# Antibody Fv edits against a phage antirepressor KilAC domain

The target is a phage antirepressor KilAC domain-containing protein from Eubacteriales.

Target sequence: MNQIASSKNSLLVREVAKVISKSNGIIIGEKRLYEKLRVWGLVFKNSTEPKQFAVEKGYLETVEGTRETSTGVFTYRTTRVTGKGQEYILKRLLKEEEEQLSMLS

Starting Fv, numbered sequentially along each chain: VH: EVQLLESGGGLVQPGGSLRLSCAASGLTSYIKAMTWVRQAPGKGLEWVSGIEGSNGNTYYADSVKGRFTISRDNSKNTLYLQMNSLRAEDTAVYYCAKVVEPLGSFYYWGQGTLVTVSS VL: DIQMTQSPSSLSASVGDRVTITCRSSQGTLYGLAWYQQKPEKAPQSLIYAAFVLKSGVPSRFSGSGSGTDFTLTISNLQPEDFATYYCQQERGNIFTFGGGTKVEIK

Computed backbone of the complex, before any changes:
Amino acid sequence: MNQIASSKNSLLVREVAKVISKSNGIIIGEKRLYEKLRVWGLVFKNSTEPKQFAVEKGYLETVEGTRETSTGVFTYRTTRVTGKGQEYILKRLLKEEEEQLSMLS
Amino acid sequence: EVQLLESGGGLVQPGGSLRLSCAASGLTSYIKAMTWVRQAPGKGLEWVSGIEGSNGNTYYADSVKGRFTISRDNSKNTLYLQMNSLRAEDTAVYYCAKVVEPLGSFYYWGQGTLVTVSS
Amino acid sequence: DIQMTQSPSSLSASVGDRVTITCRSSQGTLYGLAWYQQKPEKAPQSLIYAAFVLKSGVPSRFSGSGSGTDFTLTISNLQPEDFATYYCQQERGNIFTFGGGTKVEIK
């Protein structure tokens, strides 16, 4: 019973890209990681919004925030990557790299 | 297919020198770091030296600093290890290995060449 | 310097058993750990990279887990060809460190 909690280990997609780039020798920025997420069907095309599949699998979550301005209170939504999502992304990126090696042989 | 072939091992007296070669074949789309790993008889694996694929910087285990020099000849796709001031404890099978940087591992290994340092 | 502590140093098991080998690093890493298999008189072979990702062609009875400082290699349904020595390895700052190895003997 913990699917309503914002994962305390969740990261922004930008932060995931930095962690992967520092830890695993894959050089990938936020824009390219979002492109991967869209190709993989985890995020809507031309958007940062998670698809239902990604939320149900526990890979991505949306966190809502509010901001007060002189004209009113506005809500915004931020996509975050869970720990399970971080492992999924890393595994998938690494298998893609490995597949390229076998295609060269 | 990537293949690594070491050569240049043999018997040498303490204080002597030896140069190992590792001929690499096969194409890859990734910048590859190269490394030497050794294994003394009946012992475990010990990393010796590496050369970074992107910038060519070299790195050494403390046990070999100042005595061994790693280098690469890109025109021959060959890795070298120049070993000077050899000691009995340098006796080992020497493997070359390629690091595939995105994977972070010694993904490809050669079959090794034996270096024996004894009087 | 990174210290890698691998345990046990040796074990004996029967065909069909499940065995677990552990590797502890003095400095944490997210998934920067690899596992290798070395059969007698053969070169080492890459088995698992990024702590949990099997190299292509490695049987699914091998699995890796862990992050941070504690990592585990598990062999399910041990087979006669799994008789080998297993090593973990970590990289930090372009310096590589191997664990001491675990010899798996099959009876």

All structures here are modeled, and every effect on binding is a prediction rather than a measurement.

Step 1. Heavy-chain P102L/L103I/Y107L with light-chain F52Y is predicted to bind far more weakly than the starting design. Originally, CDR-H3 residues P102, L103 and Y107 cover target L94, E97 and E98, with Y107 hydrogen bonding to E98, while F52 in CDR-L2 rests on target E87 and L90. The variant has no reliable pose, so the loss cannot be traced to one edit.

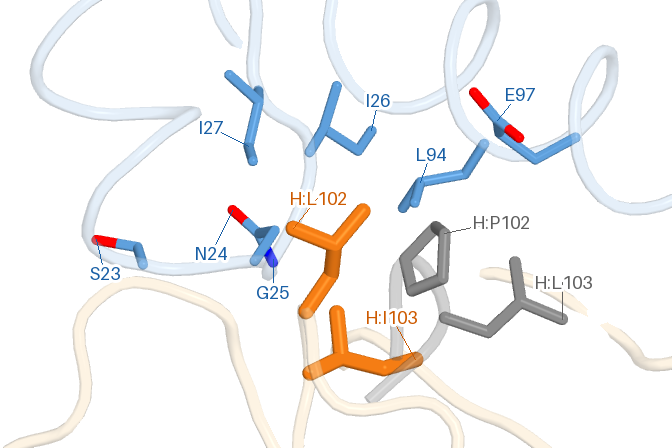
Heavy-chain P102L/L103I overlaid on the earlier pose near target L94 and E97, with old side chains gray, new ones orange and target residues blue. Only one of the repeated predictions is pictured each time, with dashes for its possible hydrogen bonds; the discussion ignores those that don't recur across predictions.

Step 2. Light-chain L30Y, in CDR-L1, comes out ahead in the prediction. Leucine only grazes target V19 and S23, whereas tyrosine lies against V19, I20 and S23 and hydrogen bonds to Q86. Light-chain A50 also gains contact with target L90. The larger ring probably fills a partly hydrophobic patch that leucine leaves open. This variant becomes the incumbent.

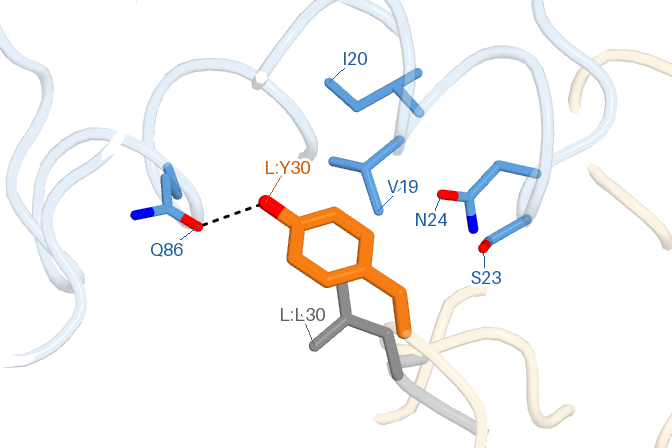
Light-chain L30Y with target V19, I20, S23 and Q86.

Step 3. With heavy-chain T28S and light-chain Y49W/F52V/S56A, predicted affinity decreases sharply. In the incumbent, T28 touches target L104, F52 covers target E87, L90 and K91, and both Y49 and S56 hydrogen bond to target E98. Removing their hydroxyls may contribute, but the variant cannot be placed with confidence. The edits are dropped.

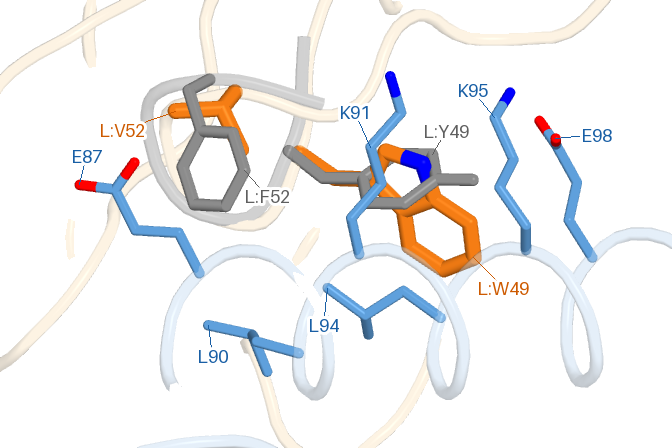
Light-chain Y49W/F52V overlaid on the earlier pose near target L90, K91, L94 and E98.

Step 4. Heavy-chain S29F/P102K with light-chain S56N is predicted to boost binding. Proline simply rests on target E97; lysine adds a salt bridge to it, contact with target I26 and a backbone hydrogen bond to target N24. N56 keeps the backbone bond to target E98 and hydrogen bonds to target K95. F29 has no stable contact, and light-chain A50 slips off target L90. Charge pairing is a plausible source of the gain, though no edit is isolated. All three enter the incumbent.

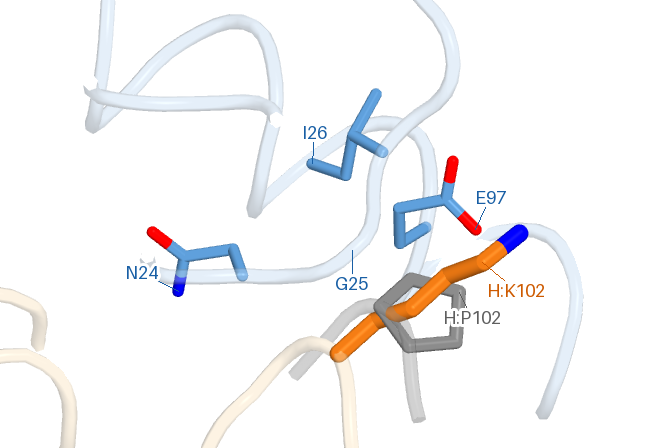
Heavy-chain P102K with target N24, I26 and E97.

Step 5. Heavy-chain Y30R/K102G with light-chain Y30L falls far behind in the prediction. Heavy-chain Y30 has no persistent contact in the incumbent, but glycine cannot supply K102's salt bridge to target E97, and light-chain leucine gives up the ring beside target V19 and S23. No dependable pose emerges to separate these effects, and the incumbent stays.

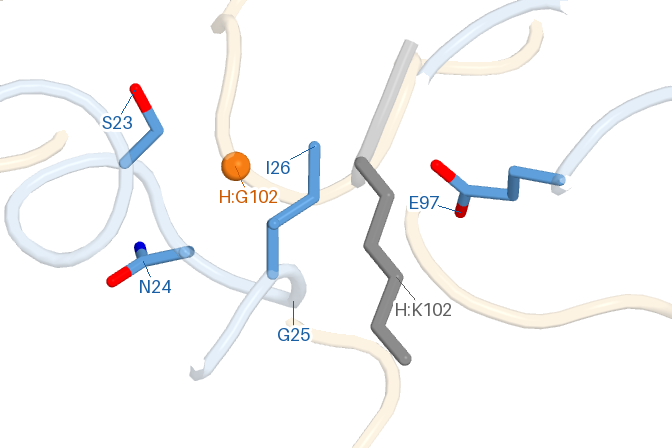
Heavy-chain K102G with target N24, I26 and E97.

Step 6. The framework edit light-chain Y49F is predicted to be strongly deleterious. Phenylalanine still sits on target L94 and E98 but lacks the hydroxyl that bonds to E98. Heavy-chain K102 also loses its contacts with target N24 and I26. Since only the hydroxyl is removed, it appears to be an important anchor, possibly steadying other parts of the interface. Y49 is retained.

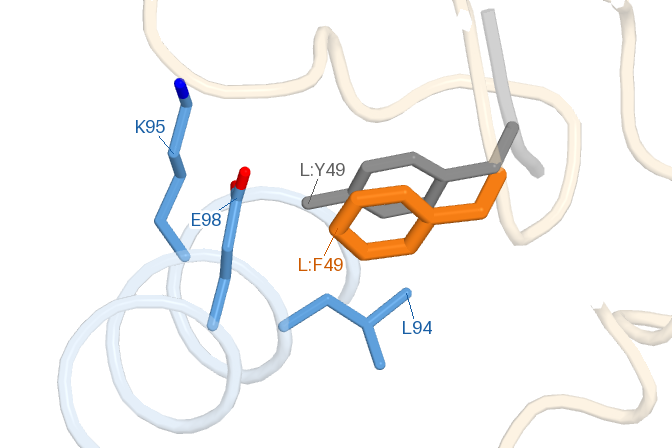
Light-chain Y49F with target L94, K95 and E98.

Step 7. Predicted affinity increases with heavy-chain G53E/G104R/S105T and light-chain Y30W. Tryptophan gives up tyrosine's hydrogen bond to target Q86 and its contact with S23, and instead spans target V19, I20 and L90, a hydrophobic surface suited to a broad ring. R104 reaches the backbone of target S23 with a hydrogen bond, where glycine has no stable contact. E53 and T105 make no lasting contact. W30 and R104 are the likelier contributors, but all four edits pass into the incumbent together.

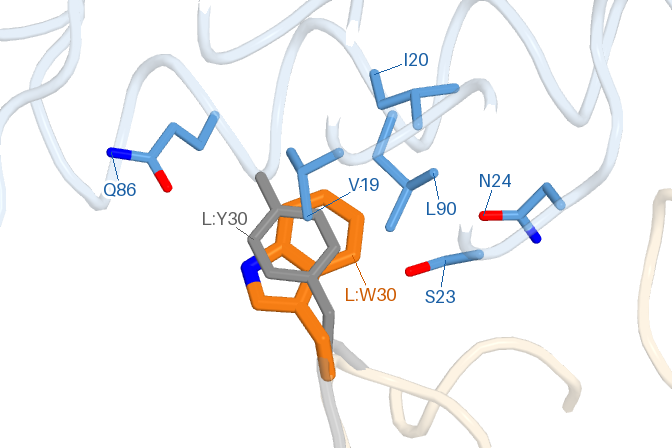
Light-chain Y30W with target V19, I20, Q86 and L90.

Step 8. Heavy-chain E53G/K102P with light-chain W30L/N56S, all reversions, is predicted to bind much more weakly. L30 fails to hold the hydrophobic patch, and neighboring light-chain Y31 loses target E87. P102 keeps the backbone bond to target N24 but loses I26 and the E97 salt bridge. S56 still bonds to target K95 and E98, and heavy-chain position 53 stays out of contact, so the ring and the lysine probably matter most. The incumbent is unchanged.

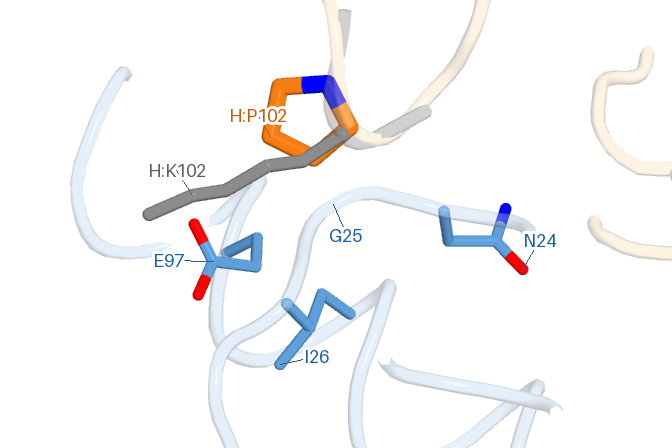
Heavy-chain K102P with target N24, I26 and E97.

Step 9. Heavy-chain K102T/L103Y with light-chain W30F/A50F is predicted to diminish binding greatly. The edits remove the charge facing target E97, shrink the ring on target V19 and I20, and add bulk at two positions near target L94. Crowding is possible, but the modeled pose is too uncertain to show it. None is kept.

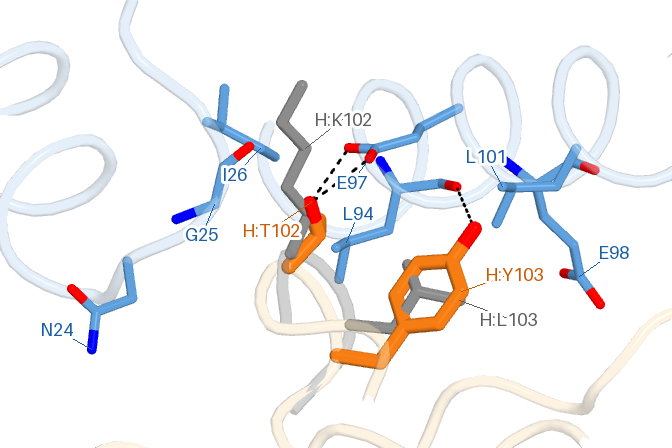
Heavy-chain K102T/L103Y with target I26, L94, E97 and E98.

Step 10. Heavy-chain T28G/L103S/R104W with light-chain Y31E comes out far behind in the prediction. In the incumbent, Y31 hydrogen bonds to target E87 and rests on L90, so a glutamate there could be repelled. The other edits replace side chains that meet target L104, L94, E98 and S23. Without a trustworthy pose these explanations remain tentative, and the set is discarded.

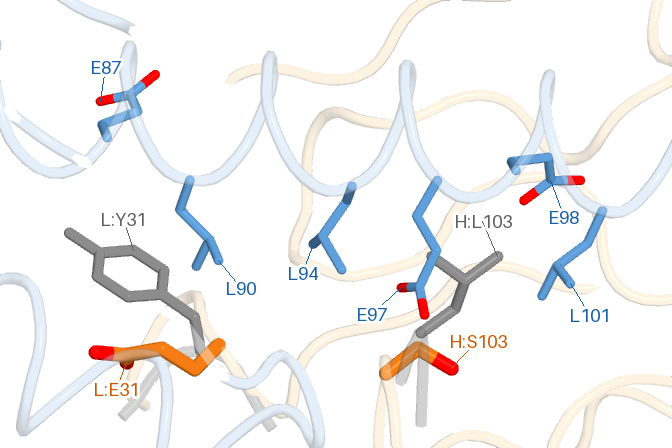
Light-chain Y31E and heavy-chain L103S with target E87, L90, L94 and E98.

Step 11. For heavy-chain G26Y/E101Q with light-chain A50F/F52N, predicted affinity decreases steeply. F50 gains real contact with target L90 and L94, while N52 exchanges ring packing on target E87 and K91 for a hydrogen bond to K91. However, light-chain W30 loses target V19 and I20, and light-chain Y31 loses its bond to target E87. The heavy-chain positions go from marginal contact to none that persists. The new contacts seem not to make up for the disturbed CDR-L1, and the incumbent stands.

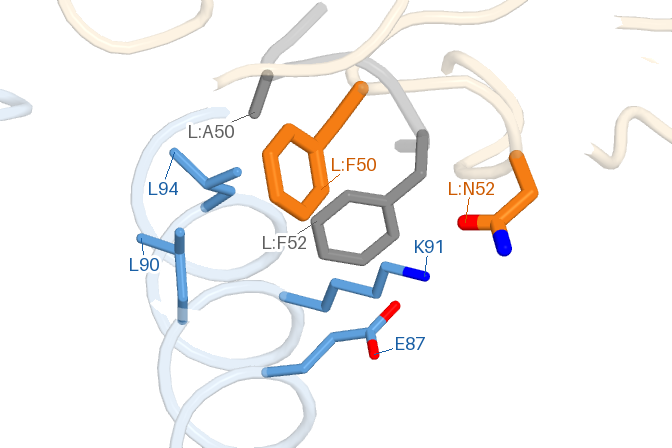
Light-chain A50F/F52N with target E87, L90, K91 and L94.

Step 12. Heavy-chain K102D is predicted to bind more weakly. Aspartate still touches target I26 and E97, but the salt bridge gives way to neighboring negative charges and the backbone bond to target N24 disappears. Light-chain W30 picks up target S23 without offsetting the loss. This single edit supports a preference for positive charge here, and K102 stays.

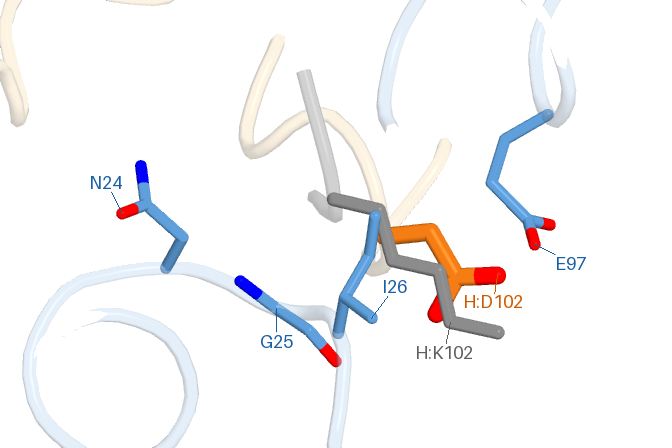
Heavy-chain K102D with target N24, I26 and E97.

Step 13. Heavy-chain L103G/Y107W with light-chain F52I/V53A is predicted to be highly deleterious. The incumbent uses L103 and Y107 against target L94, E98 and L101, and F52 and V53 against target E87, K91 and K95. Smaller side chains may leave gaps along this helix, and tryptophan lacks the tyrosine hydroxyl. The model settles on no convincing pose, and the edits are set aside.

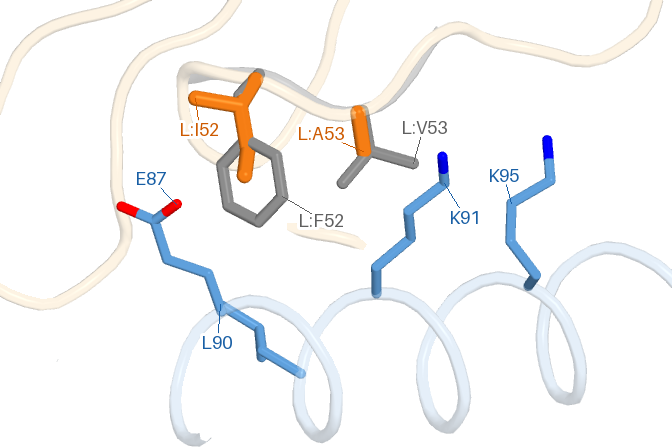
Light-chain F52I/V53A overlaid on the earlier pose near target E87, K91 and K95.

Step 14. Light-chain Y49R is predicted to diminish binding sharply. Arginine forms a salt bridge with target E98 and bonds to the backbone of L94, but loses the ring packing and brings positive charge close to target K95. Heavy-chain L103 trades target E98 for L101, light-chain V53 gains target L94, and heavy-chain K102 loses its bond to target N24. Together with Y49F, this suggests that the site needs both ring and hydroxyl, so tyrosine remains.

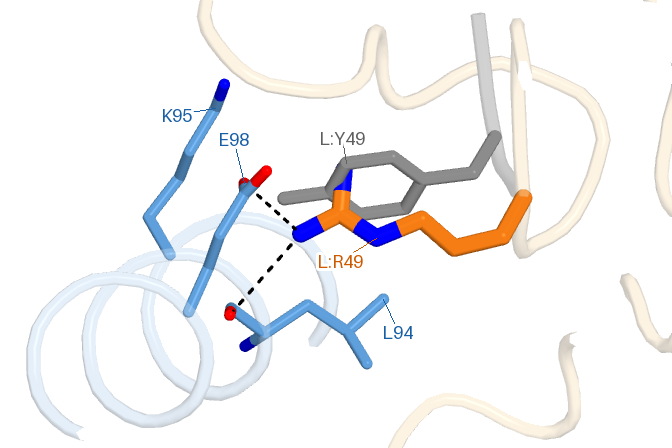
Light-chain Y49R with target L94, K95 and E98.

Step 15. Heavy-chain E101K/R104L with light-chain W30L/N56S comes out behind in the prediction. Leucine at heavy-chain 104 loses the bond to the target S23 backbone, and L30 only skims target V19 and S23. S56 retains just the backbone bond to target E98, while K101, like glutamate, hardly reaches target N24. Light-chain Y31 again loses target E87, and light-chain F52 loses target K91. As in step 8, the large ring may help position its neighbors. The incumbent holds.

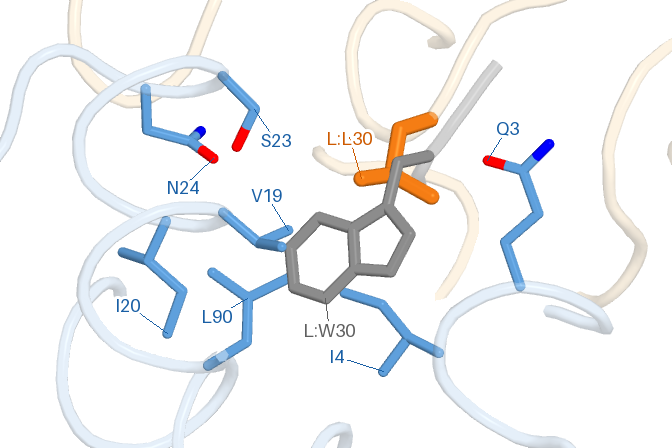
Light-chain W30L with target V19, I20, S23 and L90.

Step 16. Light-chain Y31H/Y49D/F52S is predicted to bind far more weakly. It replaces aromatic residues lining the target helix from E87 to E98 with smaller polar ones, and D49 would face the like-charged target E98. Lost packing and repulsion are reasonable guesses, though no credible pose is available to check them. The edits are not adopted.

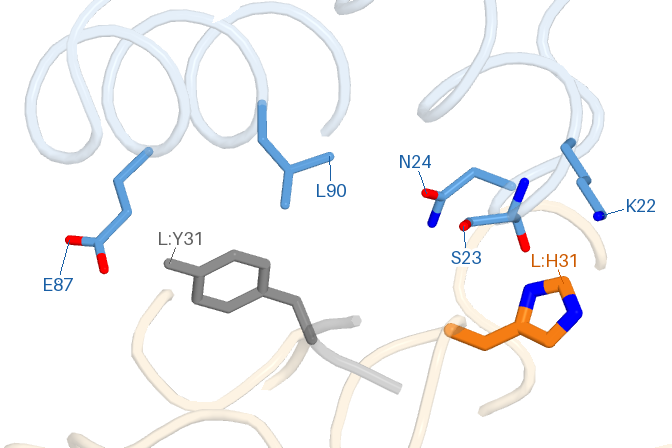
Light-chain Y31H overlaid on the earlier pose near target S23, E87 and L90.

Step 17. Light-chain N56F is predicted to be about neutral. Phenylalanine loses the hydrogen bond to target K95 but lies against K95, E98 and E99, and the backbone bond to E98 survives. That bond also appears with serine and asparagine, which may explain the tolerance here. N56 stays in the incumbent.

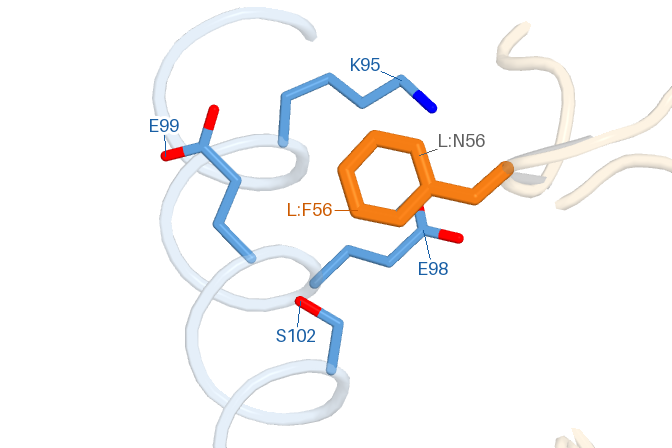
Light-chain N56F with target K95, E98 and E99.

Step 18. Heavy-chain E101V/Y108G with light-chain F52V brings a large decrease in predicted affinity. Valine at light-chain 52 keeps target K91 but loses E87, and the heavy-chain positions lose their faint contacts with target N24 and L101. The pose shifts: light-chain W30 gains target E87, but heavy-chain Y107 leaves target E98 and heavy-chain K102 loses its bond to target N24. E101 and Y108 may support the shape of CDR-H3, though their role cannot be separated from that of F52. The incumbent is retained.

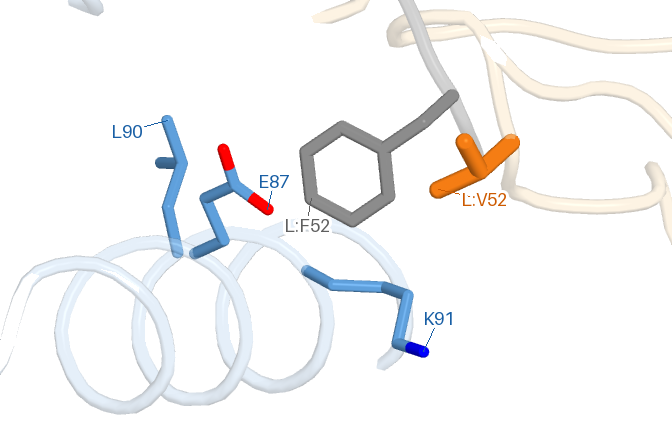
Light-chain F52V with target E87, L90 and K91.

The best design is the incumbent from step 7, carrying heavy-chain S29F/G53E/P102K/G104R/S105T and light-chain L30W/S56N. It has a confidently modeled interface and is predicted to bind far more tightly than the start.

Final sequence: VH: EVQLLESGGGLVQPGGSLRLSCAASGLTFYIKAMTWVRQAPGKGLEWVSGIEESNGNTYYADSVKGRFTISRDNSKNTLYLQMNSLRAEDTAVYYCAKVVEKLRTFYYWGQGTLVTVSS VL: DIQMTQSPSSLSASVGDRVTITCRSSQGTWYGLAWYQQKPEKAPQSLIYAAFVLKNGVPSRFSGSGSGTDFTLTISNLQPEDFATYYCQQERGNIFTFGGGTKVEIK

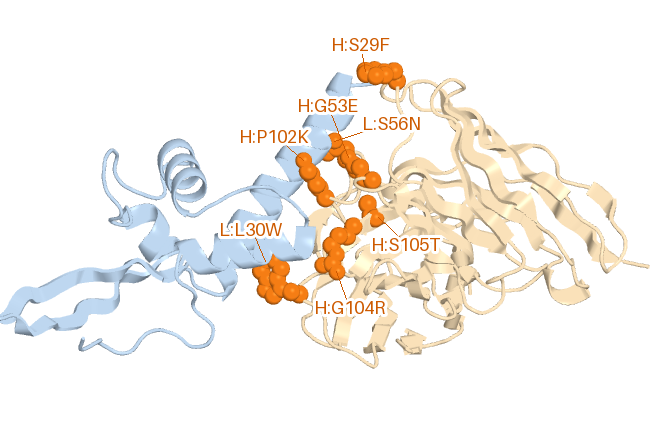
The final complex, with the target pale blue, the binder pale orange and side chains that differ from the start as orange spheres.

Against this target, the predictions favor a large aromatic at light-chain 30, beside target V19, I20 and L90, and a lysine at heavy-chain 102, paired with target E97. They strongly favor tyrosine at light-chain 49, with its ring on target L94 and its hydroxyl on E98. Light-chain 56 is more permissive, with a backbone bond to target E98 that persists across different side chains.

Support for the other contacts comes from combined edits and is less direct. It favors keeping light-chain Y31 and F52 near target E87, light-chain V53 on target K91 and K95, heavy-chain L103 and Y107 along target L94, E98 and L101, and heavy-chain R104 at the target S23 backbone.

The predictions argue against an acid facing target E97, leucine at light-chain 30, phenylalanine or arginine at light-chain 49, and stripping several packing side chains from the target helix at once. A new contact or salt bridge is not expected to help if established contacts are lost along with it.